Q: The target is a DUF402 domain-containing protein from Coprobacillaceae: MYDFRFDTKLMQSFVGLQITSYKCTDTITEMVDIQIGDNVYCLINEYEELDYFLLENENTVYRISDSYRNGPDNTQITVNVNQIISKVILLNEHIVLEKNDRISYDVWDTKAIIFSLNDYELCFIKEDCWFSEKIEILKGKDLLNHIFDEQGILDDFIDMKDGMAELNNEIVVFI

The starting nanobody, numbered sequentially like the target, is: DVQLVESGGGLVQPGGSLRLSCAASESDFMLYSMAWYRQGPGEQRELVAVINSEGRTKYADSVKGRFTISRDNAKNMVYLLMSNLRPEDTAVYYCNRPSKRPWGQGTQVTVSS

Structure prediction before any mutation:
């Protein structure tokens, strides 16, 4: 089993801090730098080699890091936010795939982070495509209800004739 | 909401070819991954092909080597080129973003002699 969920101590530490700004290329982007408090955090959705039988090793994992990625990409724009984080919500996902009575995939990861701000929510979510390096940026209200569709995700696994798929979601709230 | 309209279905003989089209209503189409699904009579829907936002593709085993997904971002179009069609490919075909609902009306493909 692999576990790539975002660190809960880090998530708790964001509550009460200001998001000043974030940098991206568009509302769907390869990387996001977010200024939270006095630090910059990088959100990245990148390929990860997993040691599973029959796995093609073309899966992406969503990560958050306080290590800067030095990139001279002048296509990025800065989006100003300047609002205090009142709540952090993680949408975590556990997928177990079984084929020929053997586990072929068993992974926990973080799918989305939602920041509750003064009058709206700001969400950074890995694209719903298991081999995409993109992150989607959403703004609105009640975003968790709009980004989570368990049956939609299960429909993408239905092509497993001799296997079983289990999907469990975990919602973690930091106040 | 993104509106997606499927077209290009029809009646074709075994071994024949068809090209399905998916027209997107939104200008942000080129930023998303897109997929084709199908549902045969009395069957569950199945994922057929996916093209990600970077242009990489993956296919269900049942269609690999026979079907090709492609996109034209300038026209906001996604295509499914189906070759060497078999009766088992008879279904309503739908396009959508991966893992998203609801789905459109779809386009009927019938493979029969």
């Amino acid at each position: 089993m692999y576990d790539f969920r975002f660190d809960t101590k880090l998530m708790q530490s964001f509550v009460g801090l200001q998001i000043t700004s974030y940098k991206c290329t568009d509302t769907i982007t390869e990387m996001v730098d977010i200024q939270i408090g006095d630090n910059v955090y990088c959100l990245i959705n990148e390929y990860e080699e997993l040691d599973y039988f029959l796995l093609e090793n073309e899966n992406t994992v969503y990560r958050i890091s306080d290590s800067y990625r030095n990139g001279p990409d002048n296509t990025q724009i800065t989006v100003n936010v300047n609002q205090i984080i009142s709540k952090v919500i993680l949408l975590n996902e556990h997928i177990v795939l079984e084929k020929n009575d053997r586990i072929s995939y068993d992974v926990w990861d973080t799918k989305a982070i939602i920041f509750s701000l003064n009058d709206y929510e700001l969400c950074f979510i890995k694209e719903d495509c298991w081999f995409s390096e993109k992150i989607e940026i959403l703004k609105g209200k009640d975003l968790l209800n709009h980004i989570f569709d368990e049956q939609g995700i299960l429909d993408d696994f239905i092509d497993m004739k001799d296997g079983m798929a289990e999907l469990n979601n975990e919602i973690v709230v930091f106040i | 909401d993104v509106q997606l309209v499927e077209s290009g279905g029809g009646l074709v003989q075994p071994g024949g070819s068809l090209r399905l089209s998916c027209a997107a209503s939104e200008s942000d189409f080129m930023l998303y991954s897109m997929a084709w699904y199908r549902q045969g009579p009395g069957e569950q829907r199945e994922l057929v092909a996916v093209i990600n936002s970077e242009g990489r593709t993956k296919y269900a085993d049942s269609v690999k080597g026979r079907f090709t997904i492609s996109r034209d971002n300038a026209k906001n179009m996604v295509y499914l080129l189906m070759s060497n069609l078999r009766p088992e490919d008879t279904a309503v075909y739908y396009c959508n973003r991966p893992s998203k609902r609801p789905w459109g009306q779809g386009t009927q493909v019938t493979v029969s002699s």

A: All structures and binding effects here are computed rather than measured, and may be mistaken.

Q: Would E54K make the binder better?

A: Probably not; it looks worse. In CDR2, Glu54 rests against the target's Lys134, close to the like charges of Glu30 and Glu133. Lysine pairs with both glutamates, so the local contacts don't explain the decline, though the binder's Lys58 loses its salt bridges.

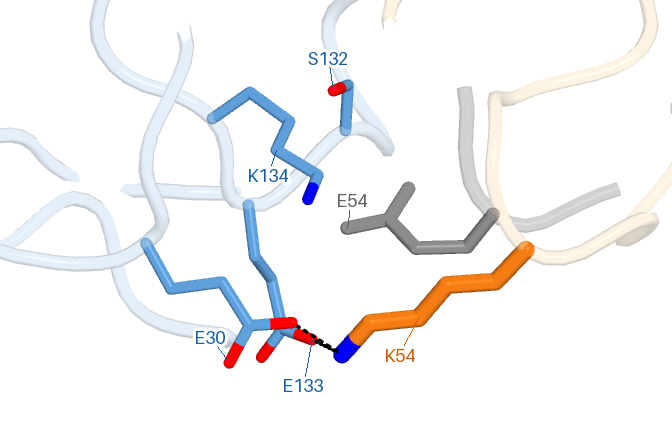
E54K near the target's Glu30, Glu133 and Lys134, with the old side chain gray, the new orange and target residues blue. The close-ups each come from a single predicted structure, whose polar contacts are dashed; the description keeps to bonds found in a majority of the models.

Q: Does the S33Q, K58P mutant still hold onto the target as well as before?

A: No, its predicted hold is far weaker, with no reliable pose. Ser33 in CDR1 hydrogen-bonds to the target's Glu127, while Lys58 in CDR2 lies against the target's Trp130 and Phe131 and pairs with Glu56 and Glu58. Glutamine may crowd its site, or proline may distort the backbone.

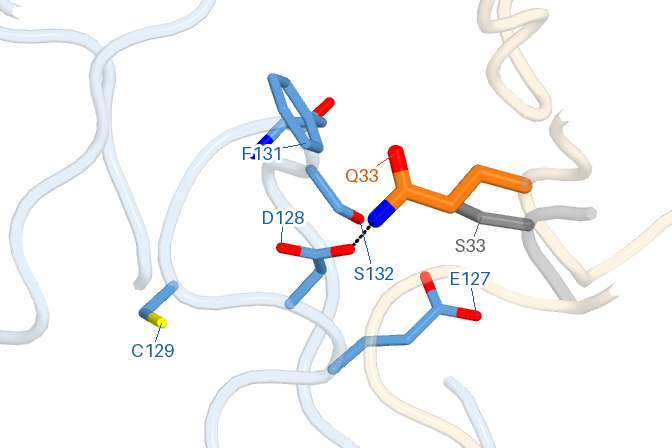
S33Q beside the target's Glu127 and Cys129.

Q: True or false: compared with the parent sequence, S99H with R101Y changes binding very little.

A: False; predicted binding deteriorates sharply. In CDR3, histidine keeps a hydrogen bond to the target's Asp156 and reaches Gly152, but loses serine's packing on Asp128 and Ile153. Tyrosine gives up Arg101's salt bridge to the target's Asp149 and finds no lasting contact. Either loss could matter.

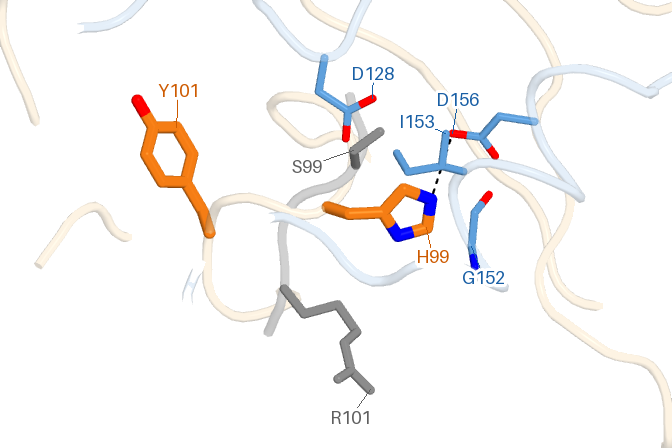
S99H and R101Y near the target's Gly152 and Asp156, with the old binder superimposed on the new pose.

Q: Describe the change in predicted affinity from E54P.

A: It falls steeply, and no convincing pose emerges. Proline removes the charge beside the target's Lys134 and restricts the backbone, which may misshape CDR2.

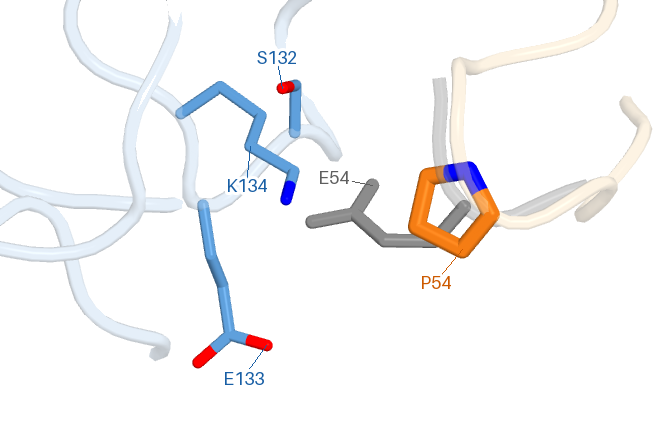
E54P overlaid on the parent's pose, near the target's Glu133 and Lys134.

Q: Does S99D weaken binding?

A: Yes, greatly in the prediction, leaving the pose uncertain. Ser99 touches the target's Asp128 and hydrogen-bonds to Asp156, so an aspartate there is probably repelled by both.

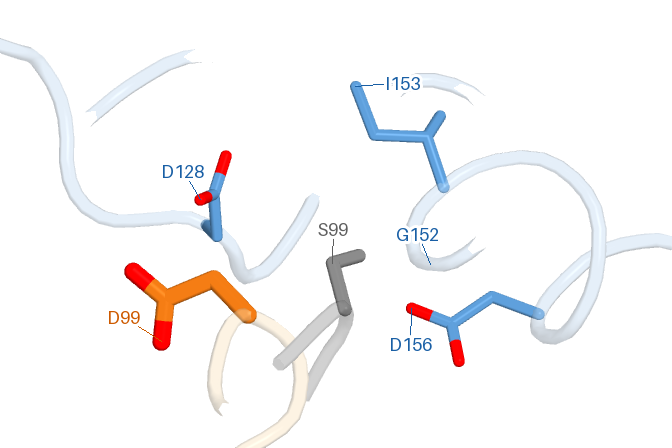
S99D overlaid on the parent's pose, near the target's Asp128 and Asp156.

Q: Does N52S with P98R reduce the binder's hold?

A: Yes, the modelled hold drops a long way. Serine loses Asn52's packing and hydrogen bond to the target's Phe131. In CDR3, arginine replaces a proline that only grazes the target, bonding to Asp156 and the backbones of Asp128 and Gly152. Those gains may not offset the lost asparagine, or the loop may need proline's rigidity.

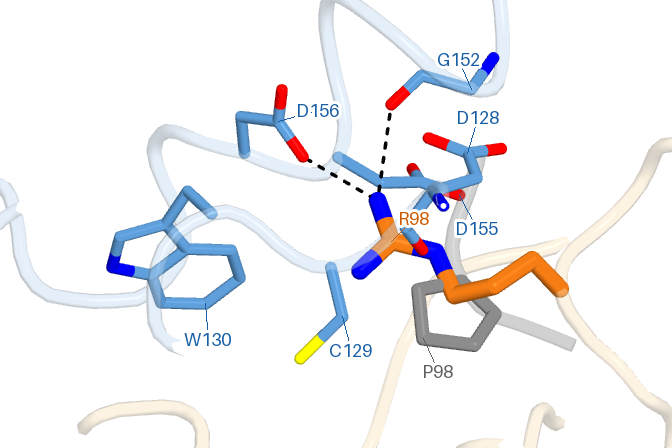
P98R among the target's Asp128, Gly152 and Asp156.

Q: Would S33Y with R101S make the binder better?

A: Probably not; it looks far worse, without a dependable pose. Tyrosine may be too bulky for Ser33's place against the target's Glu127 and Cys129, and serine cannot reproduce Arg101's salt bridge to Asp149.

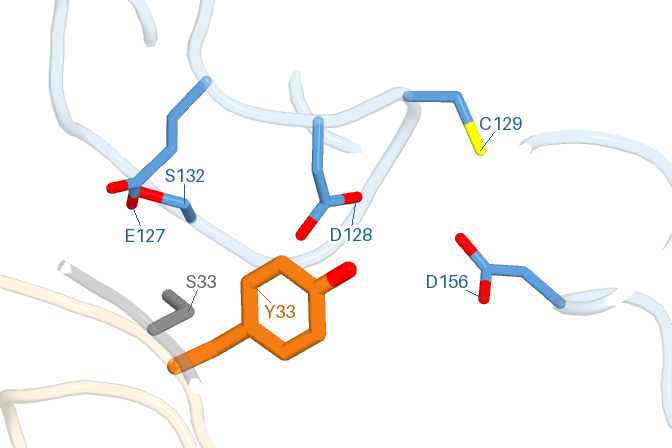
S33Y beside the target's Glu127 and Cys129.

Q: Does the L31K mutant hold on as well as before?

A: Yes, and it is predicted to hold better. In CDR1, Leu31 only packs against the target's Ile28. Lysine keeps that contact, presumably through its hydrocarbon stem, and adds a salt bridge to Asp26. The binder's Tyr32 also gains a hydrogen bond to the target's Glu136. This mutant becomes the parent sequence.

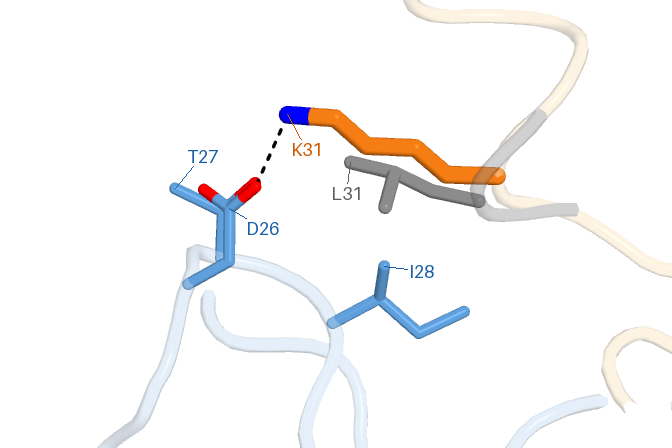
L31K beside the target's Asp26 and Ile28.

Q: True or false: T57V with K58G changes binding very little.

A: False; computed binding deteriorates. Threonine and valine both only brush the target's Phe131, whereas glycine removes Lys58's packing against Trp130 and Phe131, the likelier cost. The binder's Tyr32 also loses the target's Glu136.

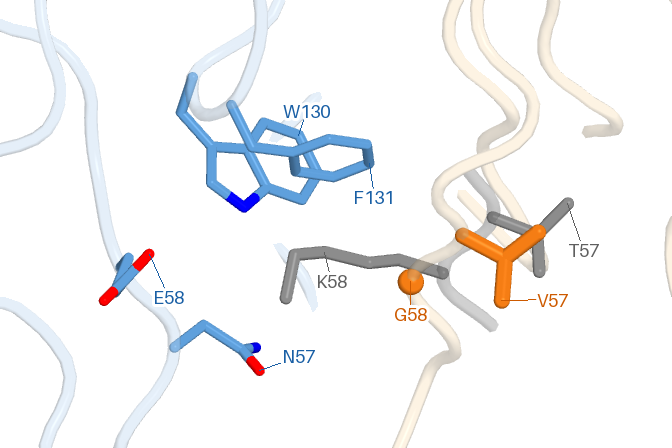
T57V and K58G near the target's Trp130 and Phe131.

Q: How does predicted affinity respond to R56D?

A: It falls. Arg56 in CDR2 hydrogen-bonds to the target's Tyr47, pairs with Glu58 and leans on Phe131. Aspartate keeps only the last contact, probably being too short and wrongly charged for the others.

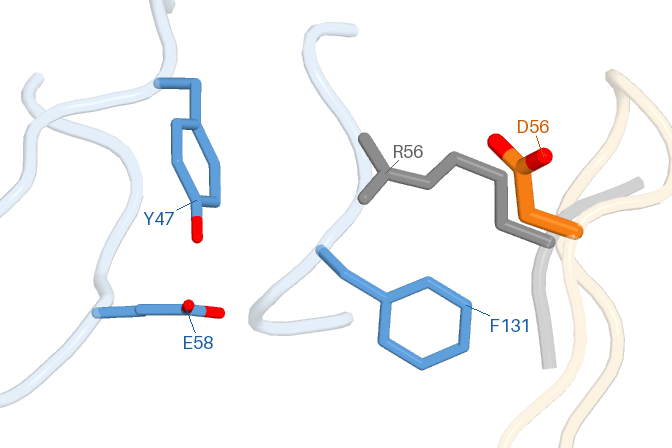
R56D near the target's Tyr47, Glu58 and Phe131.

Q: Does K58R with S99G weaken binding?

A: No, it is predicted to strengthen it. Arg58 still lies against the target's Trp130 and Phe131 and adds a hydrogen bond to Asn57. Gly99 sheds serine's side-chain contacts but keeps the backbone hydrogen bond to the target's Asp156, and the binder's Pro98 now packs against the target's Cys129. Either mutation could be responsible, and both join the parent sequence.

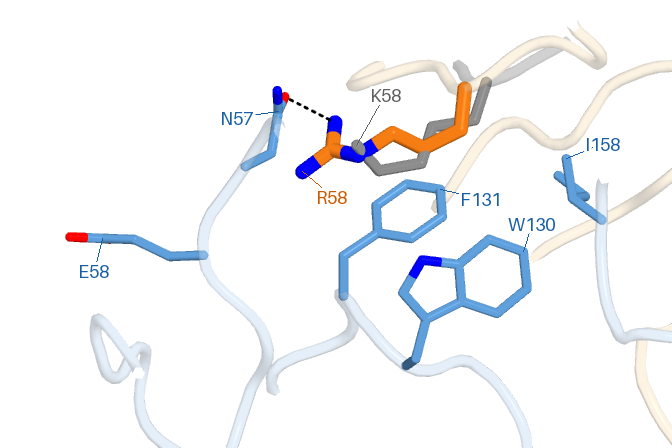
K58R beside the target's Asn57, Trp130 and Phe131.

Q: Does R56L with R101Y loosen the binder's hold?

A: Yes, the predicted hold is much looser, with no trustworthy pose. Leucine may lack Arg56's reach across the target's Tyr47 and Phe131, and tyrosine again removes the charge facing Asp149.

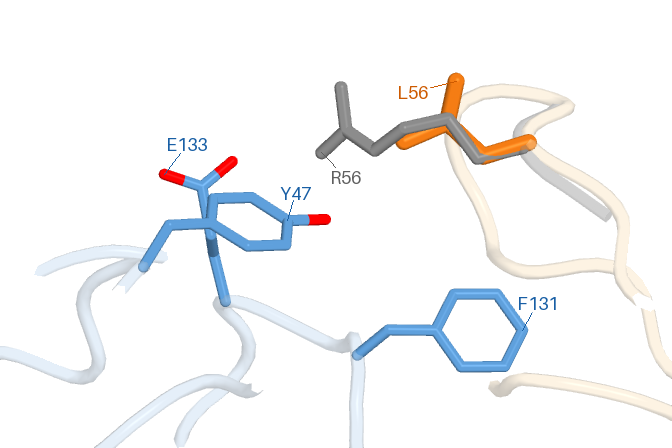
R56L overlaid on the parent's pose, near the target's Tyr47 and Phe131.

Q: Would Y32E with R58K make the binder better?

A: Probably not; it looks far worse. Glutamate still touches the target's Ile28 but loses Tyr32's packing and hydrogen bond to Glu136, which may now repel it. Lys58 keeps the aromatic contacts but loses the target's Asn57. Lysine serves in earlier parents, so Y32E is the stronger suspect, though this is unproven.

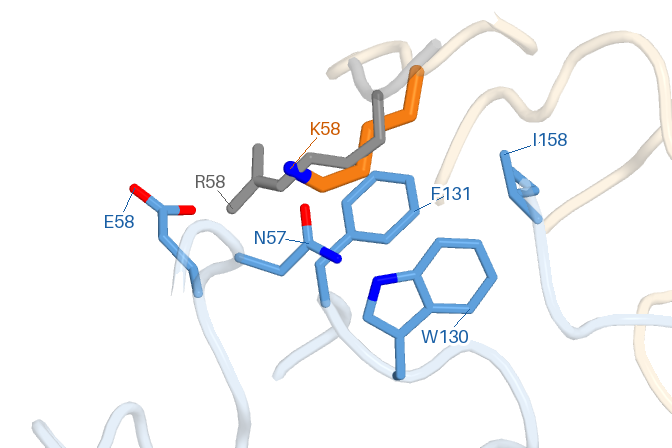
R58K beside the target's Asn57, Trp130 and Phe131.

Q: Does the N52G, R56G mutant hold on as well as before?

A: No, it is expected to hold less well. Both glycines scarcely reach the target's Phe131, and Asn52's hydrogen bond and Arg56's contact with the target's Tyr47 disappear. A new salt bridge from the binder's Arg58 to the target's Glu58 apparently cannot compensate.

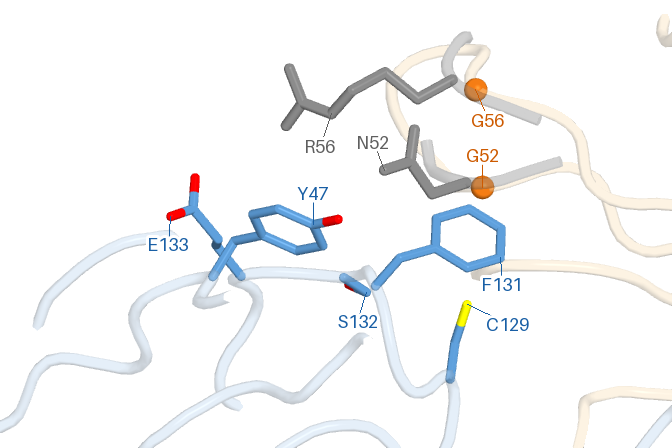
N52G and R56G near the target's Tyr47 and Phe131.

Q: True or false: E54W with R56K changes binding very little.

A: False; predicted binding deteriorates badly, and the pose is unresolved. Tryptophan removes the salt bridge Glu54 makes in this parent to the target's Lys134. Lysine keeps Arg56's charge but lacks its flat end group, which may suit the target's Tyr47 and Phe131.

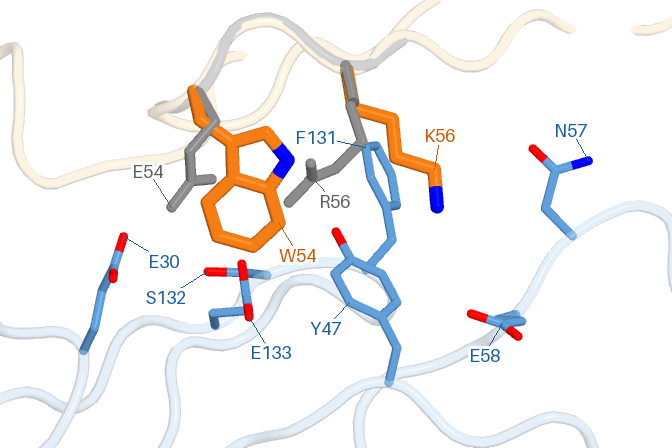
E54W and R56K overlaid on the parent's pose, near the target's Tyr47, Phe131 and Glu133.

Q: What happens to predicted affinity with V50F and R101Y?

A: It falls heavily, with no credible pose. Val50 in CDR2 already fits against the target's Trp130 and Phe131, so phenylalanine may crowd them. Arg101's salt bridge is forfeited too, so the cause is ambiguous.

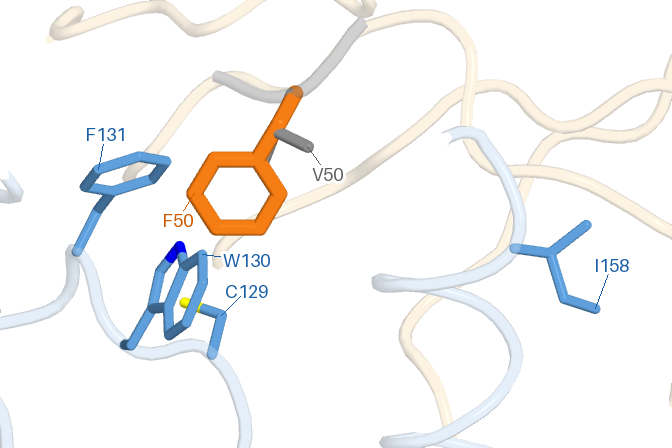
V50F beside the target's Trp130 and Phe131.

Q: Which design is best overall?

A: The one carrying L31K, K58R and S99G. It is predicted to bind far better than the start, with moderate confidence in its interface: DVQLVESGGGLVQPGGSLRLSCAASESDFMKYSMAWYRQGPGEQRELVAVINSEGRTRYADSVKGRFTISRDNAKNMVYLLMSNLRPEDTAVYYCNRPGKRPWGQGTQVTVSS

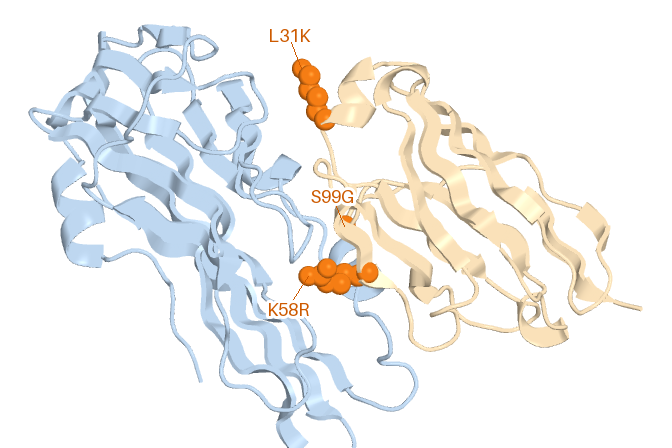
The final complex, with the target pale blue, the binder pale orange and the L31K, K58R and S99G side chains as orange spheres.

Q: What does this target want from a binder?

A: The predictions favor surrounding the target's Trp130 and Phe131 with a compact Val50, a hydrogen-bonding Asn52, and long arginines at 56 and 58. They also favor positive charges facing its acidic residues: the binder's Lys31 at Asp26, Arg97 at Glu136, Lys100 at Asp128 and Arg101 at Asp149. The best design keeps Tyr32 and a small Ser33 for hydrogen bonds, and Gly99 for backbone contact with the target's Asp156.

The predictions discourage aspartate at binder positions 56 and 99, and lysine or proline in place of Glu54, so adding positive charge does not always help. Bulk at 33 or 50, glutamate at 32, glycines across CDR2 and replacing Arg101 also look unfavorable, though those mutations appear only in pairs.